Designing a minibinder against a Caldivirga tRNA intron endonuclease protein

The target was the tRNA intron endonuclease catalytic domain-containing protein from Caldivirga.

Target sequence: MRSMKILRVKDAGGFYAVEDEASRLLLSDKRFINPDEIDPIELAYLIYMGDFKVYINGKPVSIIDVLRSGDLEKFMVYLDLRNRGLYVKSVRDGKIDMLVWDKKKNALSSNPQYVVKILDEGRGIRTTELLELTDYAEKNRMKLVLALLSSEGTLTYYRAFTIEPGQRDAGWLRVRGGGESKGS

Starting binder sequence: RITIIITIINPDNFPEPDEDSLFEFDVDELLADDDDDDERTLTVTVEDPDGNVTTHTARLVRGVIIPPRTRQ

In silico complex, binder last:
Amino acid sequence: MRSMKILRVKDAGGFYAVEDEASRLLLSDKRFINPDEIDPIELAYLIYMGDFKVYINGKPVSIIDVLRSGDLEKFMVYLDLRNRGLYVKSVRDGKIDMLVWDKKKNALSSNPQYVVKILDEGRGIRTTELLELTDYAEKNRMKLVLALLSSEGTLTYYRAFTIEPGQRDAGWLRVRGGGESKGS
Amino acid sequence: RITIIITIINPDNFPEPDEDSLFEFDVDELLADDDDDDERTLTVTVEDPDGNVTTHTARLVRGVIIPPRTRQ
């Protein structure tokens, strides 16, 4: 837009960190991005929203300069979740892709409510990996969301969870919808 | 016996599930099917309150669950 804020970051070997106090202050009101550990996808998001002109090590950059190879699908899912008003943290641990906070519970001190795994179109997910993810989500009091981005750009989200035999008859269908669990 | 439930999230009301679009998988059967070369089709049909019918198809190939795509 007419008046863009300048954000200066340095390359910290796989993530970015704000370079000066002015840049730190610009992000201090953004509870969704850690100024000392900015993921490439998060930096691309800041450029995409049009509020910031970003410099990495003193050089101006665009979205294509920031995204790593293979980040496009992850970036598109990230953008979609942000556009829905959710807080999203990009994760690169090899098991999960994102942590998501409900807008109503949006506080730095709260646990994320959702964990997101992005599926490759047509390749699916191994049953053992799916079980590990559902177990991970349950143990951390999170709900597992699977995201599939089609080659046509259509994004579909799935909830995945396990149930024990008795839960089928207790209205579990309504409970599987995330924040409406009555058992807590 | 533990069951995995997969359901499509309503795109207009994330993260609420579409209660009529679900796939149920018996974990023991899924894990036992690891070496099966045959593709199985897991289909659910959803009718909304207006009478519109949508079919969602997931596939299982050698212990890999391929979730259904949205529409065609």
């Amino acid at each position: 837009m007419r008046s863009m804020k300048i954000l200066r970051v340095k390359d910290a070997g796989g993530f970015y960190a704000v370079e000066d106090e002015a840049s730190r202050l610009l992000l201090s009101d953004k509870r969704f991005i850690n100024p000392d550990e900015i993921d490439p996808i998060e930096l691309a998001y800041l450029i995409y929203m049009g509020d910031f002109k970003v410099y990495i090590n003193g050089k101006p950059v665009s979205i294509i300069d920031v995204l790593r190879s293979g980040d496009l699908e992850k970036f598109m899912v990230y953008l979609d979740l942000r556009n829905r008003g959710l807080y999203v943290k990009s994760v690169r641990d090899g098991k999960i892709d994102m942590l998501v906070w409900d807008k109503k519970k949006n506080a730095l001190s709260s646990n994320p409510q959702y964990v997101v795994k992005i599926l490759d179109e047509g390749r699916g997910i191994r049953t053992t990996e799916l079980l590990e993810l559902t177990d991970y989500a349950e143990k951390n009091r999170m709900k597992l969301v699977l995201a599939l981005l089609s080659s046509e750009g259509t994004l579909t989200y799935y909830r995945a969870f396990t149930i024990e035999p008795g839960q089928r008859d207790a209205g579990w269908l309504r409970v599987r919808g995330g924040g409406e669990s009555k058992g807590s | 016996r533990i069951t995995i439930i997969i359901t499509i999230i309503n795109p207009d009301n994330f993260p609420e599930p579409d209660e009529d679009s679900l796939f149920e998988f018996d974990v023991d059967e899924l894990l036992a099917d690891d070496d099966d070369d045959d593709e199985r089709t897991l289909t659910v049909t959803v009718e909304d309150p207006d009478g519109n019918v949508t079919t969602h198809t997931a596939r299982l190939v050698r212990g890999v669950i391929i979730p259904p795509r949205t529409r065609q």

All structures and binding changes described here were computed, and none was observed in an experiment.

Round 1 mutated the binder's isoleucine 4 to aspartate and glutamate 24 to histidine, and the pair was flagged as a possible affinity loss. Ile4 had rested against target Leu130 and Leu131, and Glu24 had formed a salt bridge with target Arg168. The mutant could not be placed reliably. A charge beside the leucines or the missing acid could each have been costly, and the starting design remained the template.

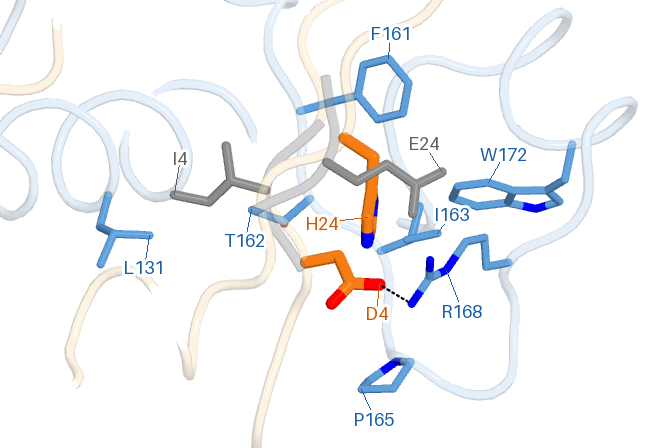
Isoleucine 4 to aspartate and glutamate 24 to histidine near target Leu131 and Arg168, with old side chains gray, new ones orange and target residues blue. These views use one predicted model apiece and draw its polar contacts as dashes; the text follows the consensus of the predictions, so the two can differ.

Round 2 changed isoleucine 4 to leucine and glutamate 29 to aspartate, with a favorable predicted effect on binding. Leu4 kept the hydrophobic contact with target Leu131, though not with Leu130, and neither acid at binder position 29 touched the target steadily. The contacts did not explain the gain. Both mutations entered the template.

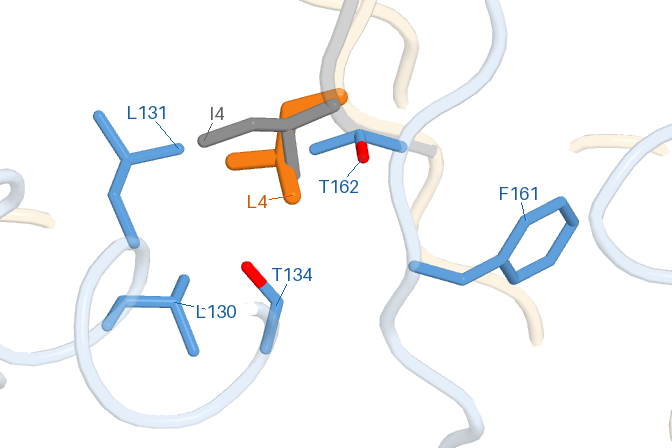
Isoleucine 4 to leucine, with target Leu130, Leu131 and Thr134.

In round 3, isoleucine 9 to glutamine and glutamate 24 to tryptophan made a far poorer predicted binder than the template. Ile9 had nestled among target Val145, Tyr157, Tyr158 and Arg159, with a backbone hydrogen bond to Tyr157. A polar amide probably suited that largely hydrophobic site badly, but the acid facing target Arg168 was also gone, and no dependable pose emerged to separate the effects.

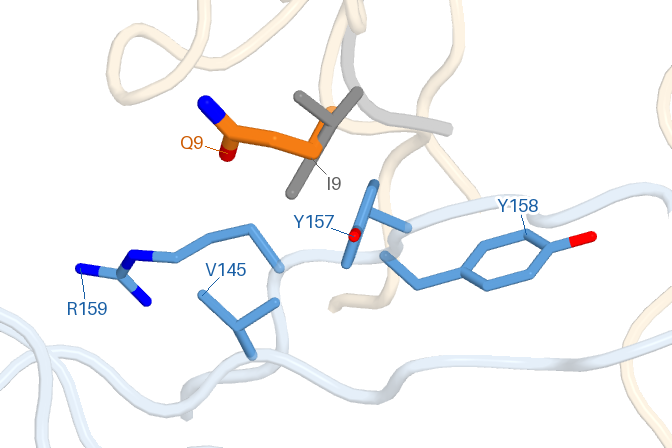
Isoleucine 9 to glutamine, with target Val145, Tyr157, Tyr158 and Arg159.

Round 4, threonine 7 to methionine, drew a flag for a possible affinity loss. Met7 retained the backbone hydrogen bond to target Arg159 and added packing against target Phe161. Elsewhere, binder Leu4 lost target Leu131, and the loop from Pro11 to Phe14 rearranged its contacts with target Arg84. The added contact brought no predicted benefit, and Thr7 stayed.

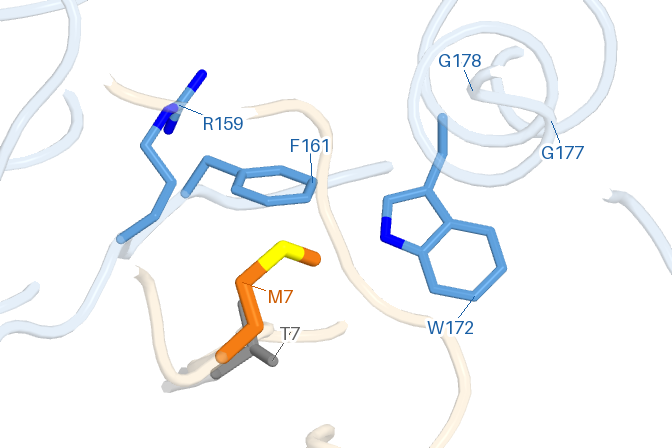
Threonine 7 to methionine, with target Arg159, Phe161 and Trp172.

For round 5, threonine 7 to asparagine with valine 27 to tryptophan, the computed effect was unfavorable. Thr7 had paired with the target's backbone, and Val27 had leaned on target Leu131 from the binder's helix. Asparagine favors strands less than threonine does, and tryptophan may have been too bulky, but the pose was too uncertain to check either idea. Neither was kept.

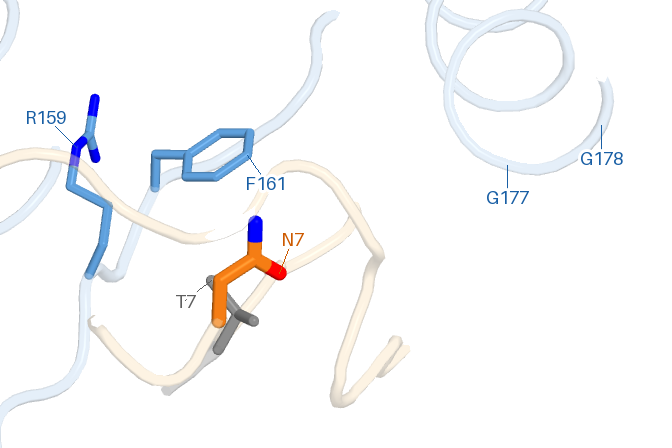
Threonine 7 to asparagine, with target Arg159 and Phe161.

Relative to the template, round 6's proline 17 to asparagine and leucine 31 to glutamate gave a poorer predicted binder. Pro17 had lain against target Arg159, whereas Asn17 found no steady partner. Glu31 only grazed target Leu131, where leucine had packed, and the binder shifted. Losing nonpolar contact at either site could have been responsible, and both mutations were dropped.

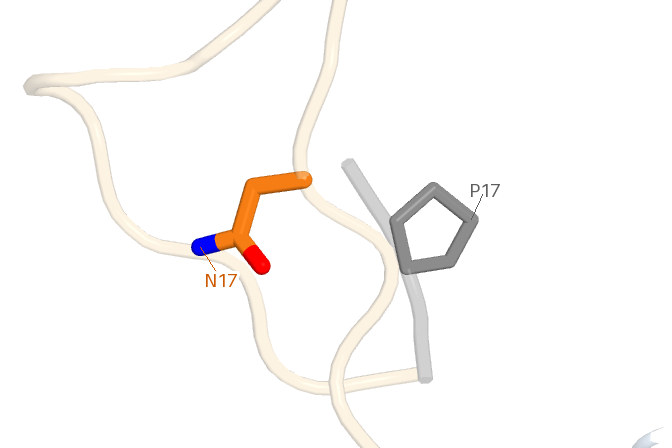
Proline 17 to asparagine, with the old binder laid onto the new pose and no target residue close enough to draw.

Round 7, proline 67 to leucine alone, was flagged as a possible large affinity gain. Pro67 had touched target Leu119, while Leu67 packed against target Tyr158, with smaller contact changes elsewhere. Leucine offers a longer hydrophobic side chain and restores the backbone NH that proline lacks, so it may have both filled the site and suited the binder's strand better. It joined the template.

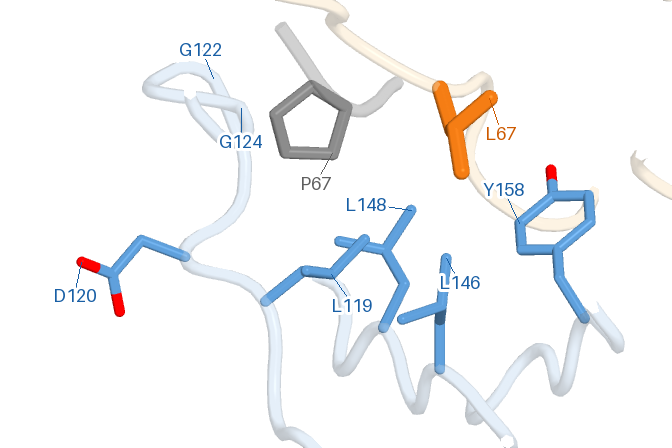
Proline 67 to leucine, with target Leu119, Leu146, Leu148 and Tyr158.

Round 8 combined aspartate 34 to glutamate with proline 68 to lysine, and the predicted effect was favorable. Glu34 just reached target Thr128, where aspartate had made no steady contact. Lys68 gave up proline's backbone hydrogen bond to target Tyr158 and only brushed Glu121, Leu148 and Tyr158. The binder shifted, bringing its Leu4 onto target Leu131 and its Ile5 onto target Trp172, while its Arg69 lost a salt bridge to target Glu121. The gain may have come from this reseating, though neither mutation could be credited alone. Both were carried forward.

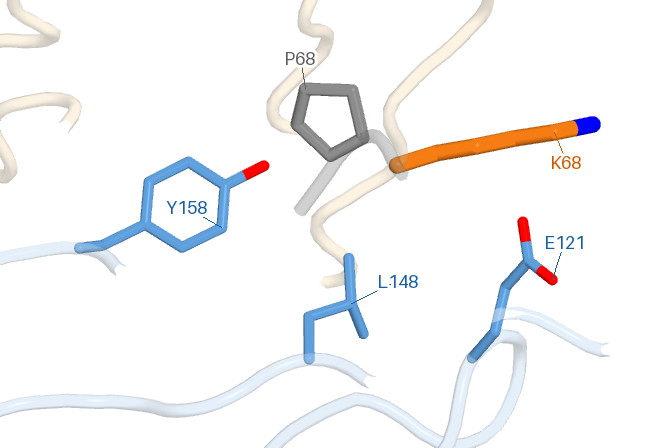
Proline 68 to lysine, with target Glu121, Leu148 and Tyr158.

In round 9, proline 15 to tyrosine left the binder about equivalent to the template in predicted affinity. Packing against target Tyr114 gave way to a backbone hydrogen bond with it. Binder Asp12 gained a salt bridge to target Arg84, but Leu4 and Ile5 lost their newly gained contacts. These changes may have cancelled, and Pro15 stayed.

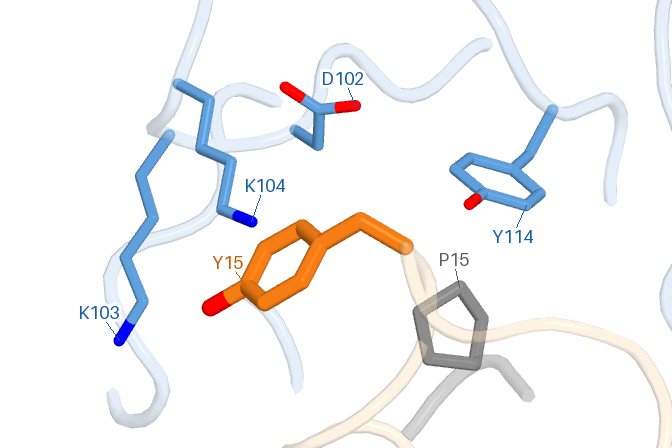
Proline 15 to tyrosine, with target Asp102, Lys104 and Tyr114 and the old binder laid onto the new pose.

Round 10, isoleucine 2 to arginine with aspartate 38 to glutamate, was flagged as probably leaving affinity unchanged. Like isoleucine, Arg2 packed against target Thr162, and it added a hydrogen bond there, contact with Glu164 and a salt bridge to Asp135. Glu38 merely skimmed target Gly183 and Ser184, where aspartate had no steady partner. Neither mutation was adopted.

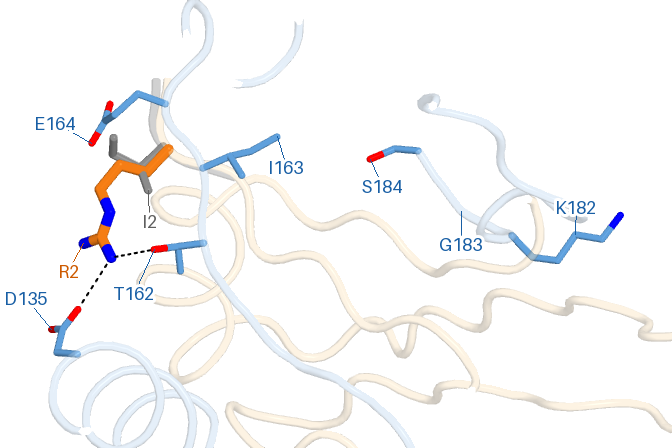
Isoleucine 2 to arginine, with target Asp135, Thr162 and Glu164.

For round 11, isoleucine 66 to arginine, the modelled effect was neutral. Arg66 preserved the packing against target Gly124 and added a hydrogen bond to the backbone of target Gly122, while binder Leu4 and Ile5 lost contacts. The site seemed to accept either a long charged side chain or a hydrophobic one, and Ile66 stayed.

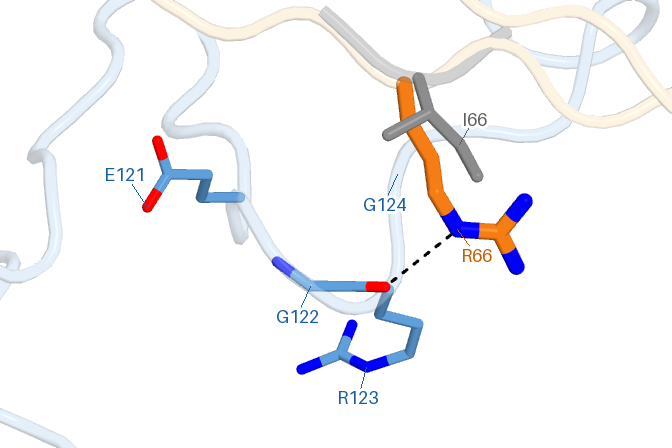
Isoleucine 66 to arginine, with target Gly122, Arg123 and Gly124.

Round 12 tested isoleucine 2 to arginine by itself, giving a predicted binder about equal to the template. Arg2 traded packing on target Thr162 for a hydrogen bond and formed salt bridges with target Asp135 and Glu164. Charged groups must shed water to pair, which may explain why this good electrostatic match was no improvement on isoleucine.

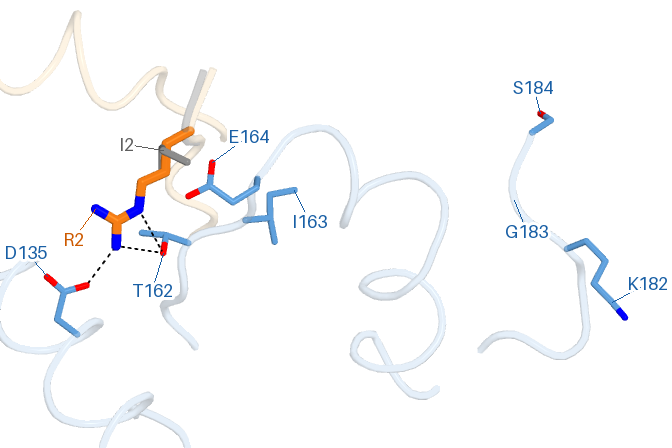
Isoleucine 2 to arginine, with target Asp135, Thr162 and Glu164.

Round 13 paired proline 17 to threonine with isoleucine 66 to arginine, and little change in affinity was predicted. Pro17 by then only grazed target Arg159 and Arg176, so Thr17 gave up little by making no steady contact. Arg66 again hydrogen-bonded to target Gly122 and lay along Arg123 and Gly124. The template stood. This tolerance at binder position 17 hinted that Glu31 was the problem in round 6, although the substitution and the template both differed.

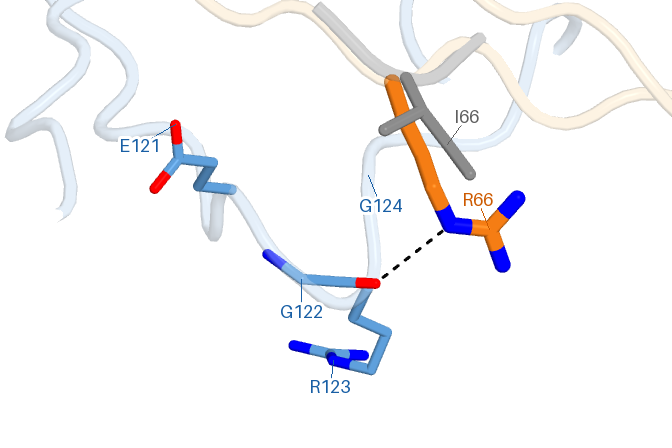
Isoleucine 66 to arginine, with target Glu121, Gly122, Arg123 and Gly124.

In round 14, leucine 4 to arginine with glutamate 24 to glycine had a strongly unfavorable computed effect. Arg4 kept target Leu131 but left Leu130, reaching Thr134 and Thr162 with hydrogen bonds and Asp135 with a salt bridge. Gly24 lost the salt bridge to target Arg168 and only brushed Trp172 and Leu173. The binder shifted, and its Ile9 came off target Val145. The new polar bonds apparently could not offset these losses, and glycine may also have loosened the binder's strand. Both mutations were discarded.

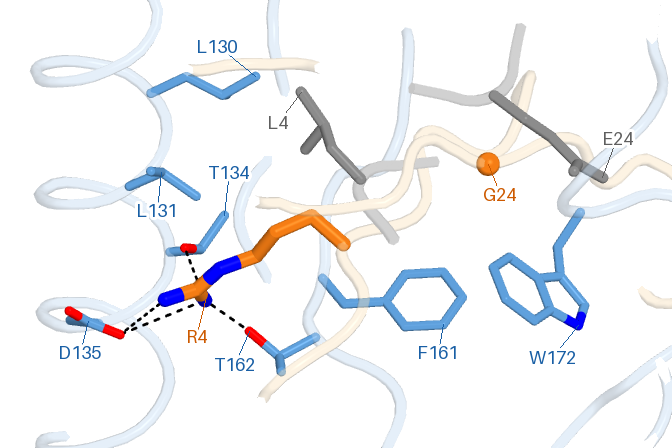
Leucine 4 to arginine and glutamate 24 to glycine, with target Leu130, Leu131, Asp135 and Trp172.

Round 15 returned to threonine 7 to methionine, which made an equivalent predicted binder relative to the current template. Met7 again kept the backbone bond to target Arg159 and touched target Phe161, this time without changes elsewhere. The penalty in round 4 therefore seemed to depend on the surrounding design. Methionine helped in neither setting and was not kept.

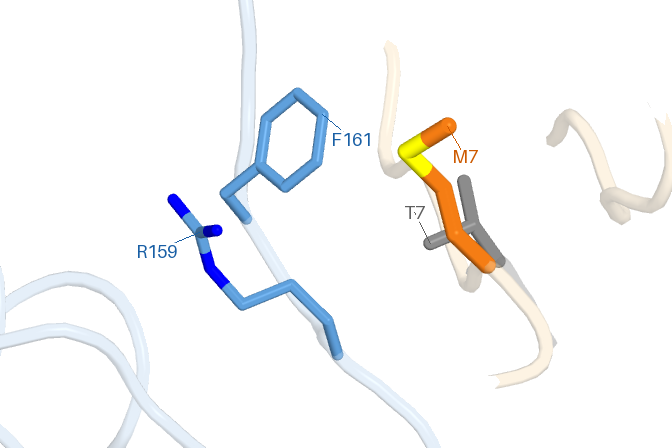
Threonine 7 to methionine, with target Arg159 and Phe161.

Round 16, proline 15 to tyrosine with arginine 69 to valine, was flagged as likely neutral for affinity. Tyr15 lay against target Asp102 and Lys104, where proline had used Tyr114. The shorter Val69 replaced arginine's packing on target Thr154 and Thr156 with faint contacts around Thr156 and Tyr158. Neither original side chain appeared essential, and the template was unchanged.

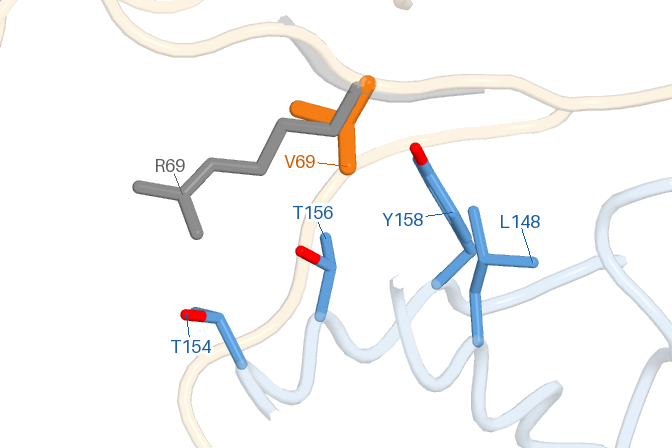
Arginine 69 to valine, with target Leu148, Thr154, Thr156 and Tyr158.

For round 17, phenylalanine 14 to valine with glutamate 16 to glutamine, the predicted effect was neutral. Phe14 had packed among target Leu81, Arg84, Leu86 and Tyr157, whereas Val14 sat against Asp102 and Tyr114 in a shifted pose. Gln16 lost glutamate's salt bridge to target Arg176. Binder Pro11 moved onto target Leu81, Arg84 and Tyr157, perhaps standing in for the missing ring. Neither mutation was adopted.

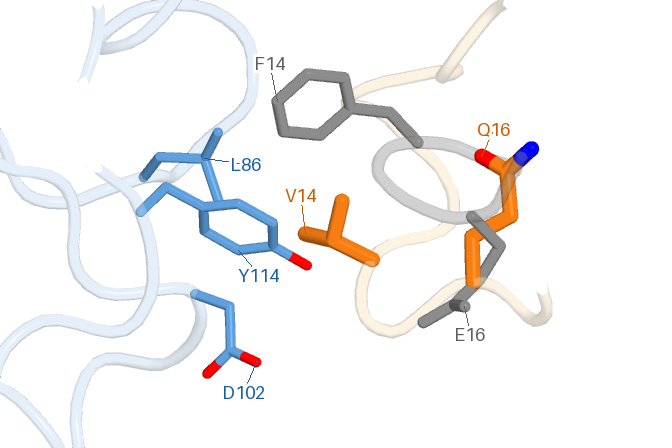
Phenylalanine 14 to valine and glutamate 16 to glutamine, with target Leu86, Asp102 and Tyr114 and the old binder laid onto the new pose.

The best design was thus the template from round 8, carrying isoleucine 4 to leucine, glutamate 29 to aspartate, aspartate 34 to glutamate, proline 67 to leucine and proline 68 to lysine. It was predicted to bind far better than the starting design, and its interface was modelled with confidence.

Final binder sequence: RITLIITIINPDNFPEPDEDSLFEFDVDDLLADEDDDDERTLTVTVEDPDGNVTTHTARLVRGVIILKRTRQ

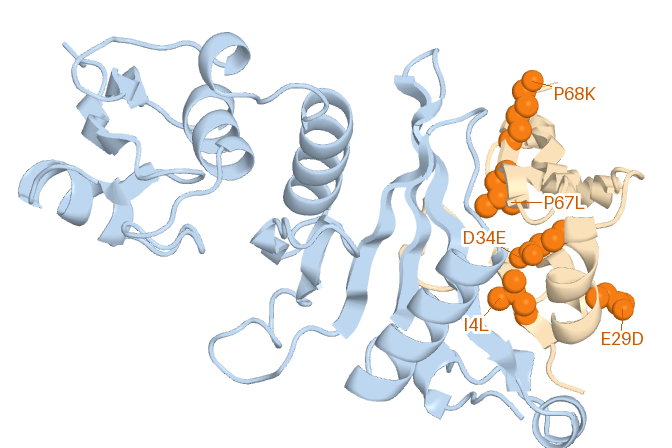
The whole final complex, with the target pale blue, the binder pale orange and side chains that differ from the start shown as orange spheres.

The predictions favored a binder that paired its backbone with the target along two stretches: binder residues 3 to 9 with target Tyr157 to Ile163, and binder Gly63 and Ile65 with target Thr127 and Ile125. Around that frame they favored aliphatic side chains, with binder Leu4, Val27 and Leu31 covering target Leu131, Ile5 against Phe161 and Trp172, and Ile9 beside Val145 and Tyr157. The clearest single preference was leucine over proline at binder position 67, against target Leu119 and Tyr158.

They also favored keeping an acid at binder position 24 facing target Arg168, and avoiding charged or polar residues at positions 4, 9 and 31 and a bulky ring at 27, although each of these lessons came from paired mutations. Binder positions 2, 14 to 17, 66 and 69 tolerated the substitutions tried on the round 8 template, but extra salt bridges and hydrogen bonds there brought no predicted gain.